# Fitting a nanobody to EEF1A lysine methyltransferase 4

This site on EEF1A lysine methyltransferase 4 mixes greasy loop residues with charged helices. A binder must cover the nonpolar surface while finding partners for the polar groups it buries.

Target sequence: MDYVPDDNSRYKDVDYWDERYTTEQSYDWLGCFSKFRHILENHVKKEDSILILGCGNSSMSGDMYTAGYRSITNIDYSSVCISAMAARHSDCPDMTWRQMDVRQLCFPSMSFDVILEKATLDAISVEEKSPWDVSPQTACFFHQALSEISRCLKPGGRFVSVTFAQPHFRKRLYARTEYNWSIKQHSYGTGFLYYVYVMTKGEKLSPEDADLEKKLLEKKLLEDTKAPANRDTTTQHEDKEDFLSNIDL

Starting nanobody: QVQLVESGGGLVQAGGSLRLSCAASRYTFINAIMAWFRRAPGKEREFVAAIDTDGIYTYYADSVKGRFTISRDHAKNTVSLQMNSLRPEDTAVYYCAIDPNGNYDIRTGDADYWGQGTRVTVSA

Computed backbone of the complex, before any changes:
Amino acid sequence: MDYVPDDNSRYKDVDYWDERYTTEQSYDWLGCFSKFRHILENHVKKEDSILILGCGNSSMSGDMYTAGYRSITNIDYSSVCISAMAARHSDCPDMTWRQMDVRQLCFPSMSFDVILEKATLDAISVEEKSPWDVSPQTACFFHQALSEISRCLKPGGRFVSVTFAQPHFRKRLYARTEYNWSIKQHSYGTGFLYYVYVMTKGEKLSPEDADLEKKLLEKKLLEDTKAPANRDTTTQHEDKEDFLSNIDL
Amino acid sequence: QVQLVESGGGLVQAGGSLRLSCAASRYTFINAIMAWFRRAPGKEREFVAAIDTDGIYTYYADSVKGRFTISRDHAKNTVSLQMNSLRPEDTAVYYCAIDPNGNYDIRTGDADYWGQGTRVTVSA
Repeated sequence: MDYVPDDNSRYKDVDYWDERYTTEQSYDWLGCFSKFRHILENHVKKEDSILILGCGNSSMSGDMYTAGYRSITNIDYSSVCISAMAARHSDCPDMTWRQMDVRQLCFPSMSFDVILEKATLDAISVEEKSPWDVSPQTACFFHQALSEISRCLKPGGRFVSVTFAQPHFRKRLYARTEYNWSIKQHSYGTGFLYYVYVMTKGEKLSPEDADLEKKLLEKKLLEDTKAPANRDTTTQHEDKEDFLSNIDL
Repeated sequence: QVQLVESGGGLVQAGGSLRLSCAASRYTFINAIMAWFRRAPGKEREFVAAIDTDGIYTYYADSVKGRFTISRDHAKNTVSLQMNSLRPEDTAVYYCAIDPNGNYDIRTGDADYWGQGTRVTVSA
């Protein structure tokens, strides 16, 4: 019997993922490694030290190991996932498996040549009612995760993000001067396309991506000047402007 | 060259309904973000509605929310606008707009392809 939740809000739930991993042996969000390998080969070398965020029960780490990528560190929030996948790949001694929150990466700065995620950041966005508007909670989570990702990359390192999210909706989260990286985009698939964003640490944002950051900061400043009154919405805690100003968009 | 062709415009009495359609020729927009805009006489073009790649998420201008419904058909490569409870102030030329790769905030009028427009006139 397929285990699919009634709505997408469950994808953030640790108990949901623990339950799913005990009932589902393997699932490849956004397709298997072979679907986007041709893009990765231009950005990931066999000798690179690789961190995979939110590995889940995906076949990707094993397929990459078989393809010759040896130095692979895998993290997931789910202890059930990590235990199961560590046991499954016990014959791959260069792969490690650790329970960890992407917002608090327990690694020294500049530890990895490549940090790779596939669909993990999409799961964070699951409570959003619309791709057009990002909640303060989601924006904060992204900022915390991306700050840690940027910190853990070596100079010239790449953050590779494989996602459903189209450029306008995702790049506004990635295009921040403080992360000290450029952004390149690729797509793959037939029918529906999926996206691969490659951020290179130490390169500057393109003029287009820098303009996107500037427009977001200007929009926030305009909202702050138009709402001088105290936002006393007693039950909703809708102080989005205060939250966004602390992110330094 | 890609051509966008709107249809379904015309004259309708206030309170009536119209359905606009926009078809793309010679190109299939698999992952496009699609939208409708309108321009009333003597006014600037304004956003009406947008629809995401899957057809699941929609966004509407406040002036049309609850009365207009945007939809798309991937098989036919079309986007449609169902306009109910029409008012004289809905009188405008309606344009479809397509951002094939989701590169822009289409709500601001940034899009790669635009149709020629179809006229909607709502009489009192």

All structures and binding effects here come from a computer model's assessment of the interface, not from measurement. Residues are numbered sequentially along each chain, without an antibody scheme. Each step changes the working design, the best nanobody so far.

## The CDR2 and CDR3 loops

Problem 1. What does Y to W at position 59, in CDR2, do?

Solution. Predicted binding is weaker. Neither the start nor this larger aromatic variant docks reliably, so contacts cannot say why.

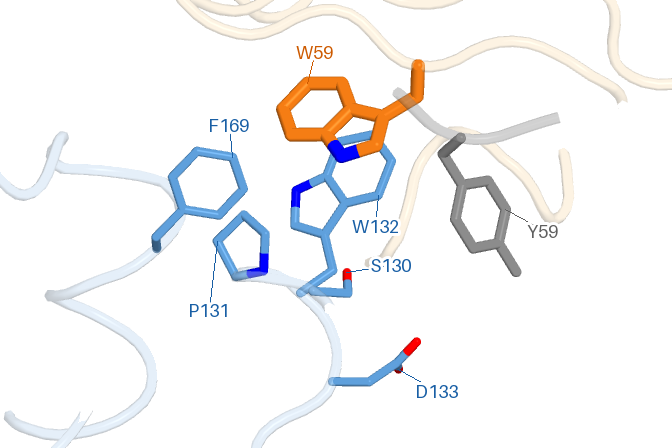
Y to W at position 59 near target P131 and W132, with the old side chain gray, the new orange and target residues blue. Each close-up shows one of several predicted models, with close polar atoms joined by dashes; the text follows the consensus of the predictions, so the two can differ.

Problem 2. How does Y to Q at position 59 fare alongside R to V at position 107, in CDR3?

Solution. The pair weakens predicted binding. A ring and a positive charge disappear together, and neither loss can be singled out. Placement remains uncertain.

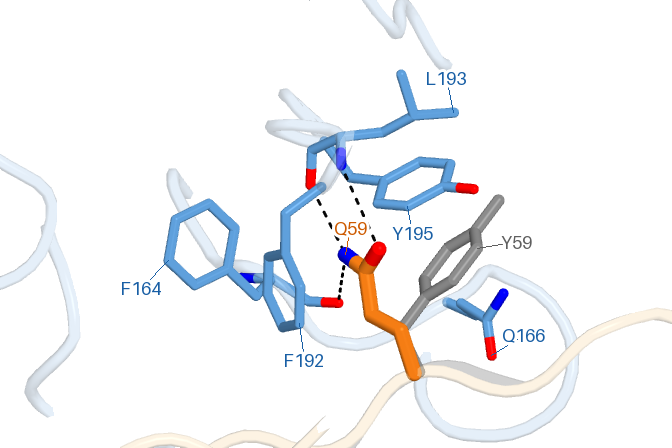
Y to Q at position 59 near target Q166 and F192, with the old binder overlaid on the new pose.

Problem 3. What follows from D to G at position 105, in CDR3?

Solution. Binding is predicted to be weaker. Glycine removes a carboxylate and loosens the backbone, but no trustworthy structure links either to the result.

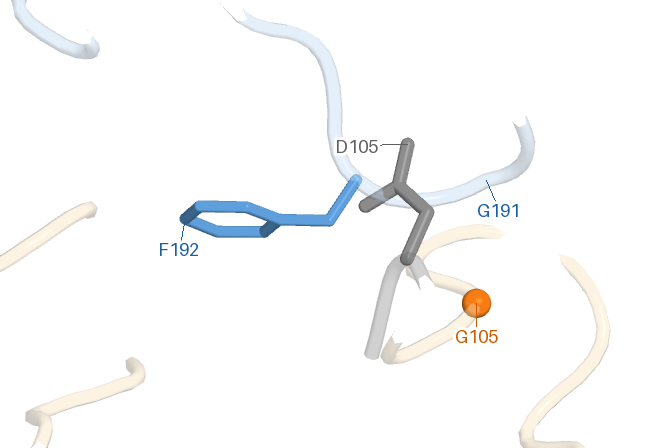
D to G at position 105 near target G191 and F192, with the old binder overlaid on the new pose.

Problem 4. What about G to R at position 102, also in CDR3?

Solution. Modelled binding is weaker. With the nanobody's placement unsettled, the role of this long, charged side chain is unclear.

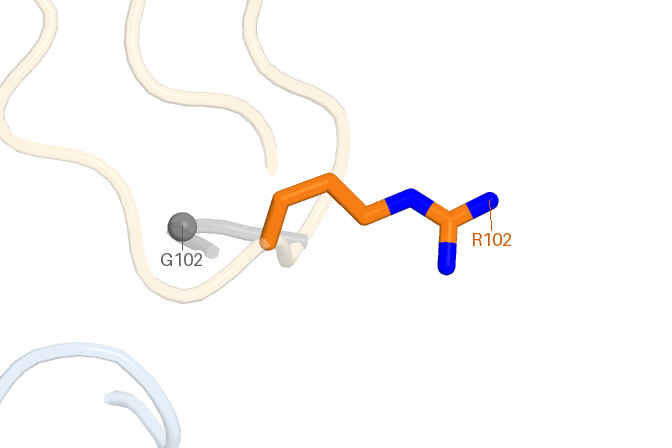
G to R at position 102, with the old binder overlaid on the new pose and no target residue nearby.

Problem 5. How does CDR3 respond to N to Q at position 103 plus D to N at position 105?

Solution. Weaker binding is predicted. One amide lengthens and an acid turns neutral, with no dependable contacts to interpret. The start remains the working design.

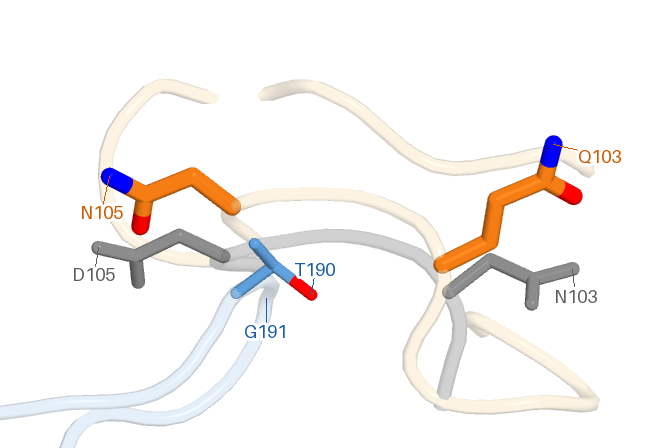
N to Q at position 103 and D to N at position 105 near target T190 and G191, with the old binder overlaid on the new pose.

## The CDR1 loop

Problem 6. What is the effect of N to G at position 31, in CDR1?

Solution. Predicted binding is far stronger, and the change is kept. The nanobody now docks convincingly, although its G31 makes no consistent target contact. The benefit is probably indirect: glycine may leave room or permit a loop shape that asparagine disfavors.

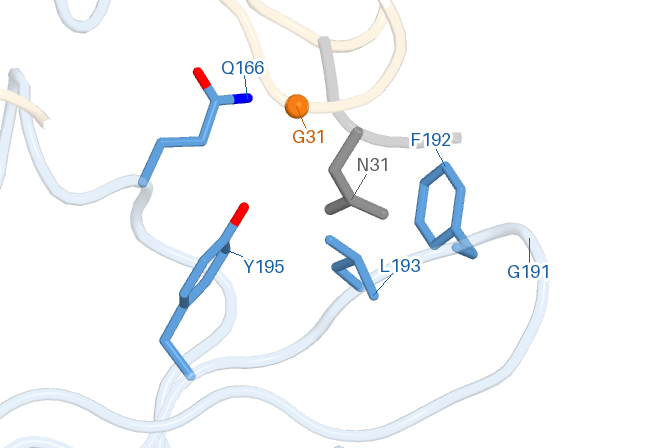
N to G at position 31 near target L193 and Y195.

## Around target Q166 to K171

Problem 7. What happens with D to F at position 99, in CDR3?

Solution. Predicted binding becomes far weaker. Binder D99 only grazes target H168, yet with phenylalanine the complex is no longer well defined. The ring may be too bulky, or the aspartate may support the loop's shape.

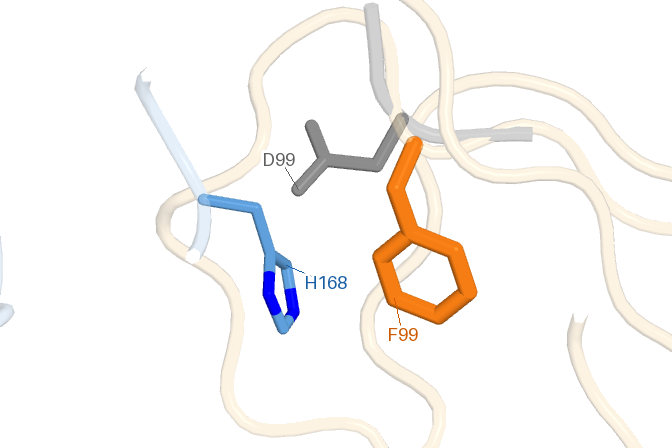
D to F at position 99 near target H168, with the variant overlaid on the earlier pose.

Problem 8. How does D to H at position 54, in CDR2, compare?

Solution. Predicted binding is essentially unchanged, so aspartate stays. Both residues rest against target F192, but histidine trades a hydrogen bond to target Q166 for one to the target's L193 backbone. The nanobody shifts, bringing its I33 against target Q166 while its D105 stops packing against target R172. Gains and losses plausibly cancel.

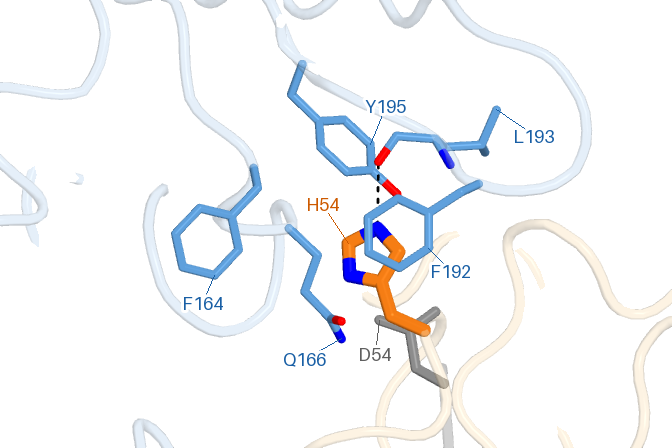
D to H at position 54 near target Q166, F192 and L193.

Problem 9. What does G to V at position 102 do in CDR3?

Solution. Far weaker binding is predicted. The glycine brushes target P167, H168, K171 and L212, whereas the valine variant finds no reliable placement. Since arginine also fares worse here, this position probably needs glycine's small size or backbone freedom.

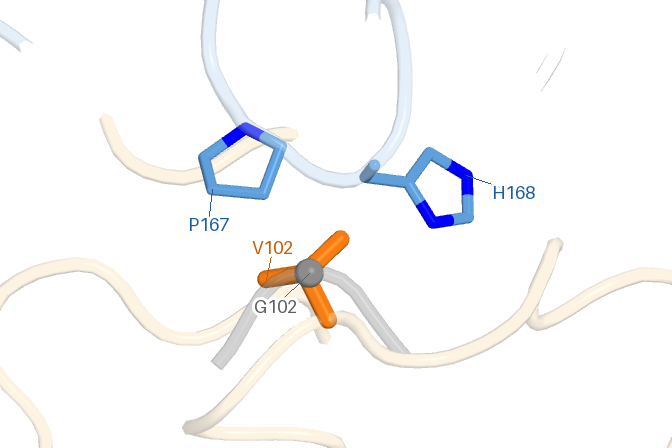
G to V at position 102 near target P167 and H168.

Problem 10. And N to Y at position 101, next door?

Solution. Predicted binding is stronger, and tyrosine joins the working design. The asparagine only skims target P167, K171 and Q185, while binder Y101 forms a backbone hydrogen bond to target K171. The ring may therefore help by positioning the loop.

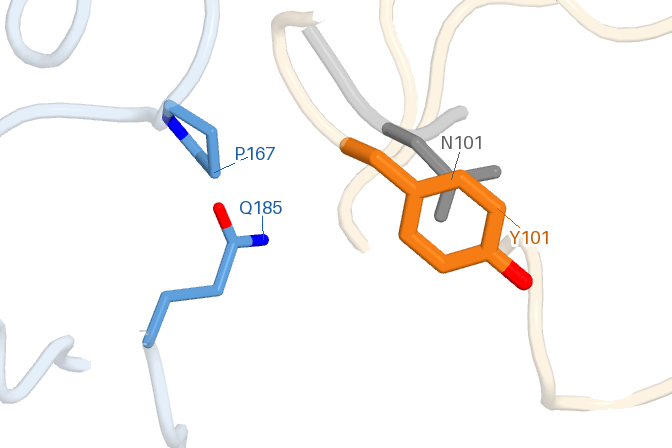
N to Y at position 101 near target P167 and Q185.

## The target loop around F192

Problem 11. What results from I to R at position 30, in CDR1, together with D to R at position 54?

Solution. The pair strengthens predicted binding, and both are kept. Binder R30 preserves isoleucine's packing against target L193 and adds hydrogen bonds to the target backbone at G189 and G191. Binder R54 retains aspartate's contact with target F192, also lies against target F164, and hydrogen-bonds to the target backbone at F164 and L193. Arginine seems suited here because its stem covers nonpolar surface while its tip reaches backbone carbonyls. This step cannot divide the credit.

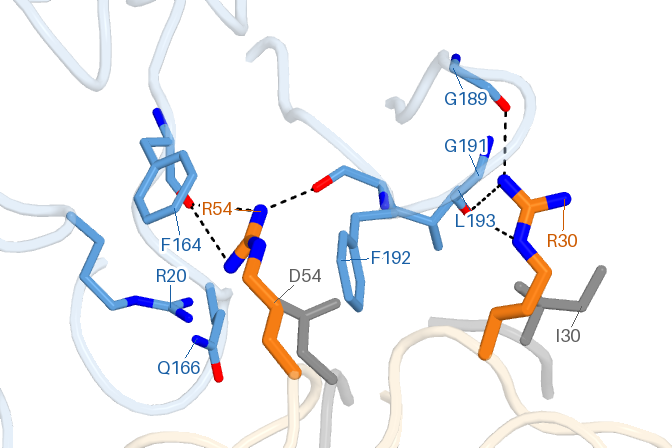
I to R at position 30 and D to R at position 54 near target F164, G189, G191, F192 and L193.

Problem 12. How does R to N at position 54 fare?

Solution. Modelled binding is weaker. Asparagine still meets target F192 but loses the backbone hydrogen bonds and the packing against target F164, probably for lack of reach. This single change supports a contribution from binder R54 itself, which stays.

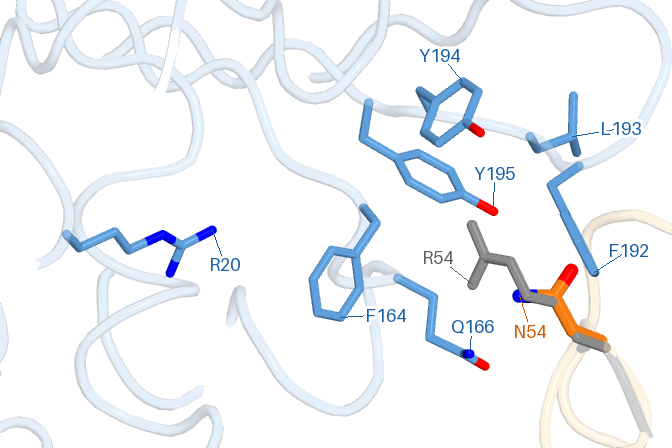
R to N at position 54 near target F164, F192 and L193.

Problem 13. What about R to W at position 30 with R to L at position 54?

Solution. Predicted binding is far weaker, and no credible docking remains. Both replacements are hydrophobic, and neither is likely to reproduce arginine's hydrogen bonds to the target backbone. Either or both could be responsible.

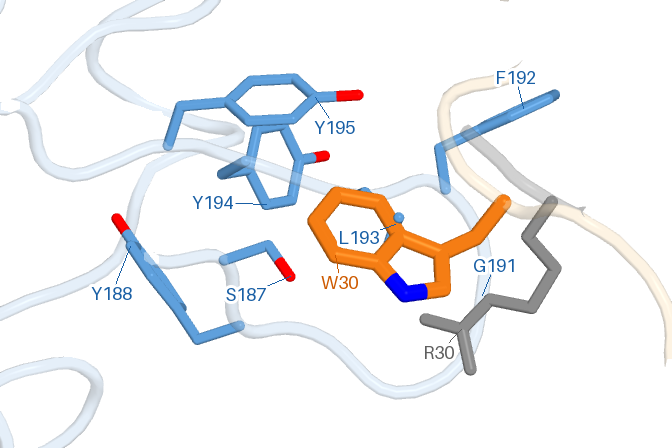
R to W at position 30 near target G191 and L193, with the variant overlaid on the earlier pose.

## Target W132 and L193

Problem 14. What follows from G to N at position 31 with R to D at position 107?

Solution. Binding is predicted to be far weaker, so neither is kept. Binder N31 presses against target L193, where glycine only brushes target L193 and Y195. Binder R107, though near the like-charged target R172, lies against target W132 and hydrogen-bonds to its backbone. Aspartate instead forms a salt bridge with target K219.

The nanobody also shifts: its D52 and D105 lose their packing against target Q166 and R172, respectively, and its Y57 loses a backbone hydrogen bond to target W132. The salt bridge apparently cannot compensate. Step 6 makes the asparagine a suspect, so the charge reversal cannot be assigned the blame alone.

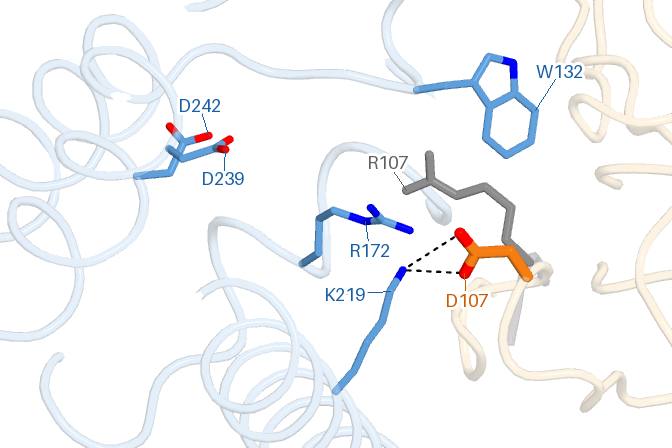
R to D at position 107 near target W132, R172 and K219.

## What this target wants

The best design comes from step 11, with far stronger predicted binding than the start. It carries R30, G31, R54 and Y101.

Final sequence: QVQLVESGGGLVQAGGSLRLSCAASRYTFRGAIMAWFRRAPGKEREFVAAIDTRGIYTYYADSVKGRFTISRDHAKNTVSLQMNSLRPEDTAVYYCAIDPYGNYDIRTGDADYWGQGTRVTVSA

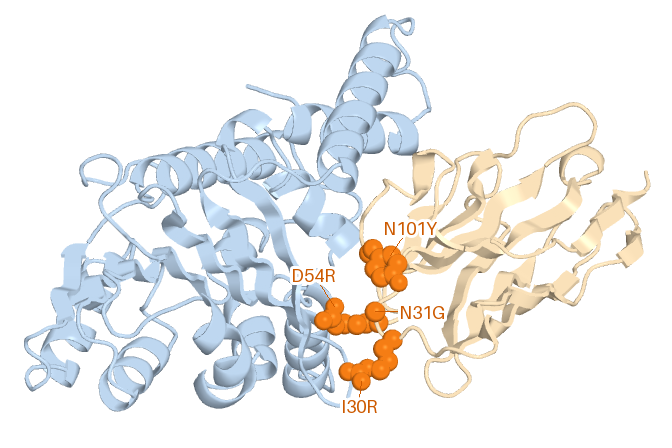
The final complex, with the target pale blue, the binder pale orange and side chains that differ from the start as orange spheres.

The predictions favor long hydrogen-bond donors, here arginines, at binder positions 30 and 54 beside target F192 and L193. They also favor glycine at positions 31 and 102, and tyrosine at 101.

Unchanged residues carry much of the modelled interface. Binder I33, A50, Y59, I106 and R107 supply nonpolar surface around target W132, and binder Y57 adds a backbone hydrogen bond. The binder's small polar D52 and T53 engage target Q166, and its N103 hydrogen-bonds to target K171. Its acidic D105 and D110 pair with target R172 and K215, respectively.

The predictions disfavor added bulk at binder positions 31, 99 and 102, tryptophan at 59, losing the acid at 105, and replacing the arginines at 30 and 54 together with hydrophobic residues.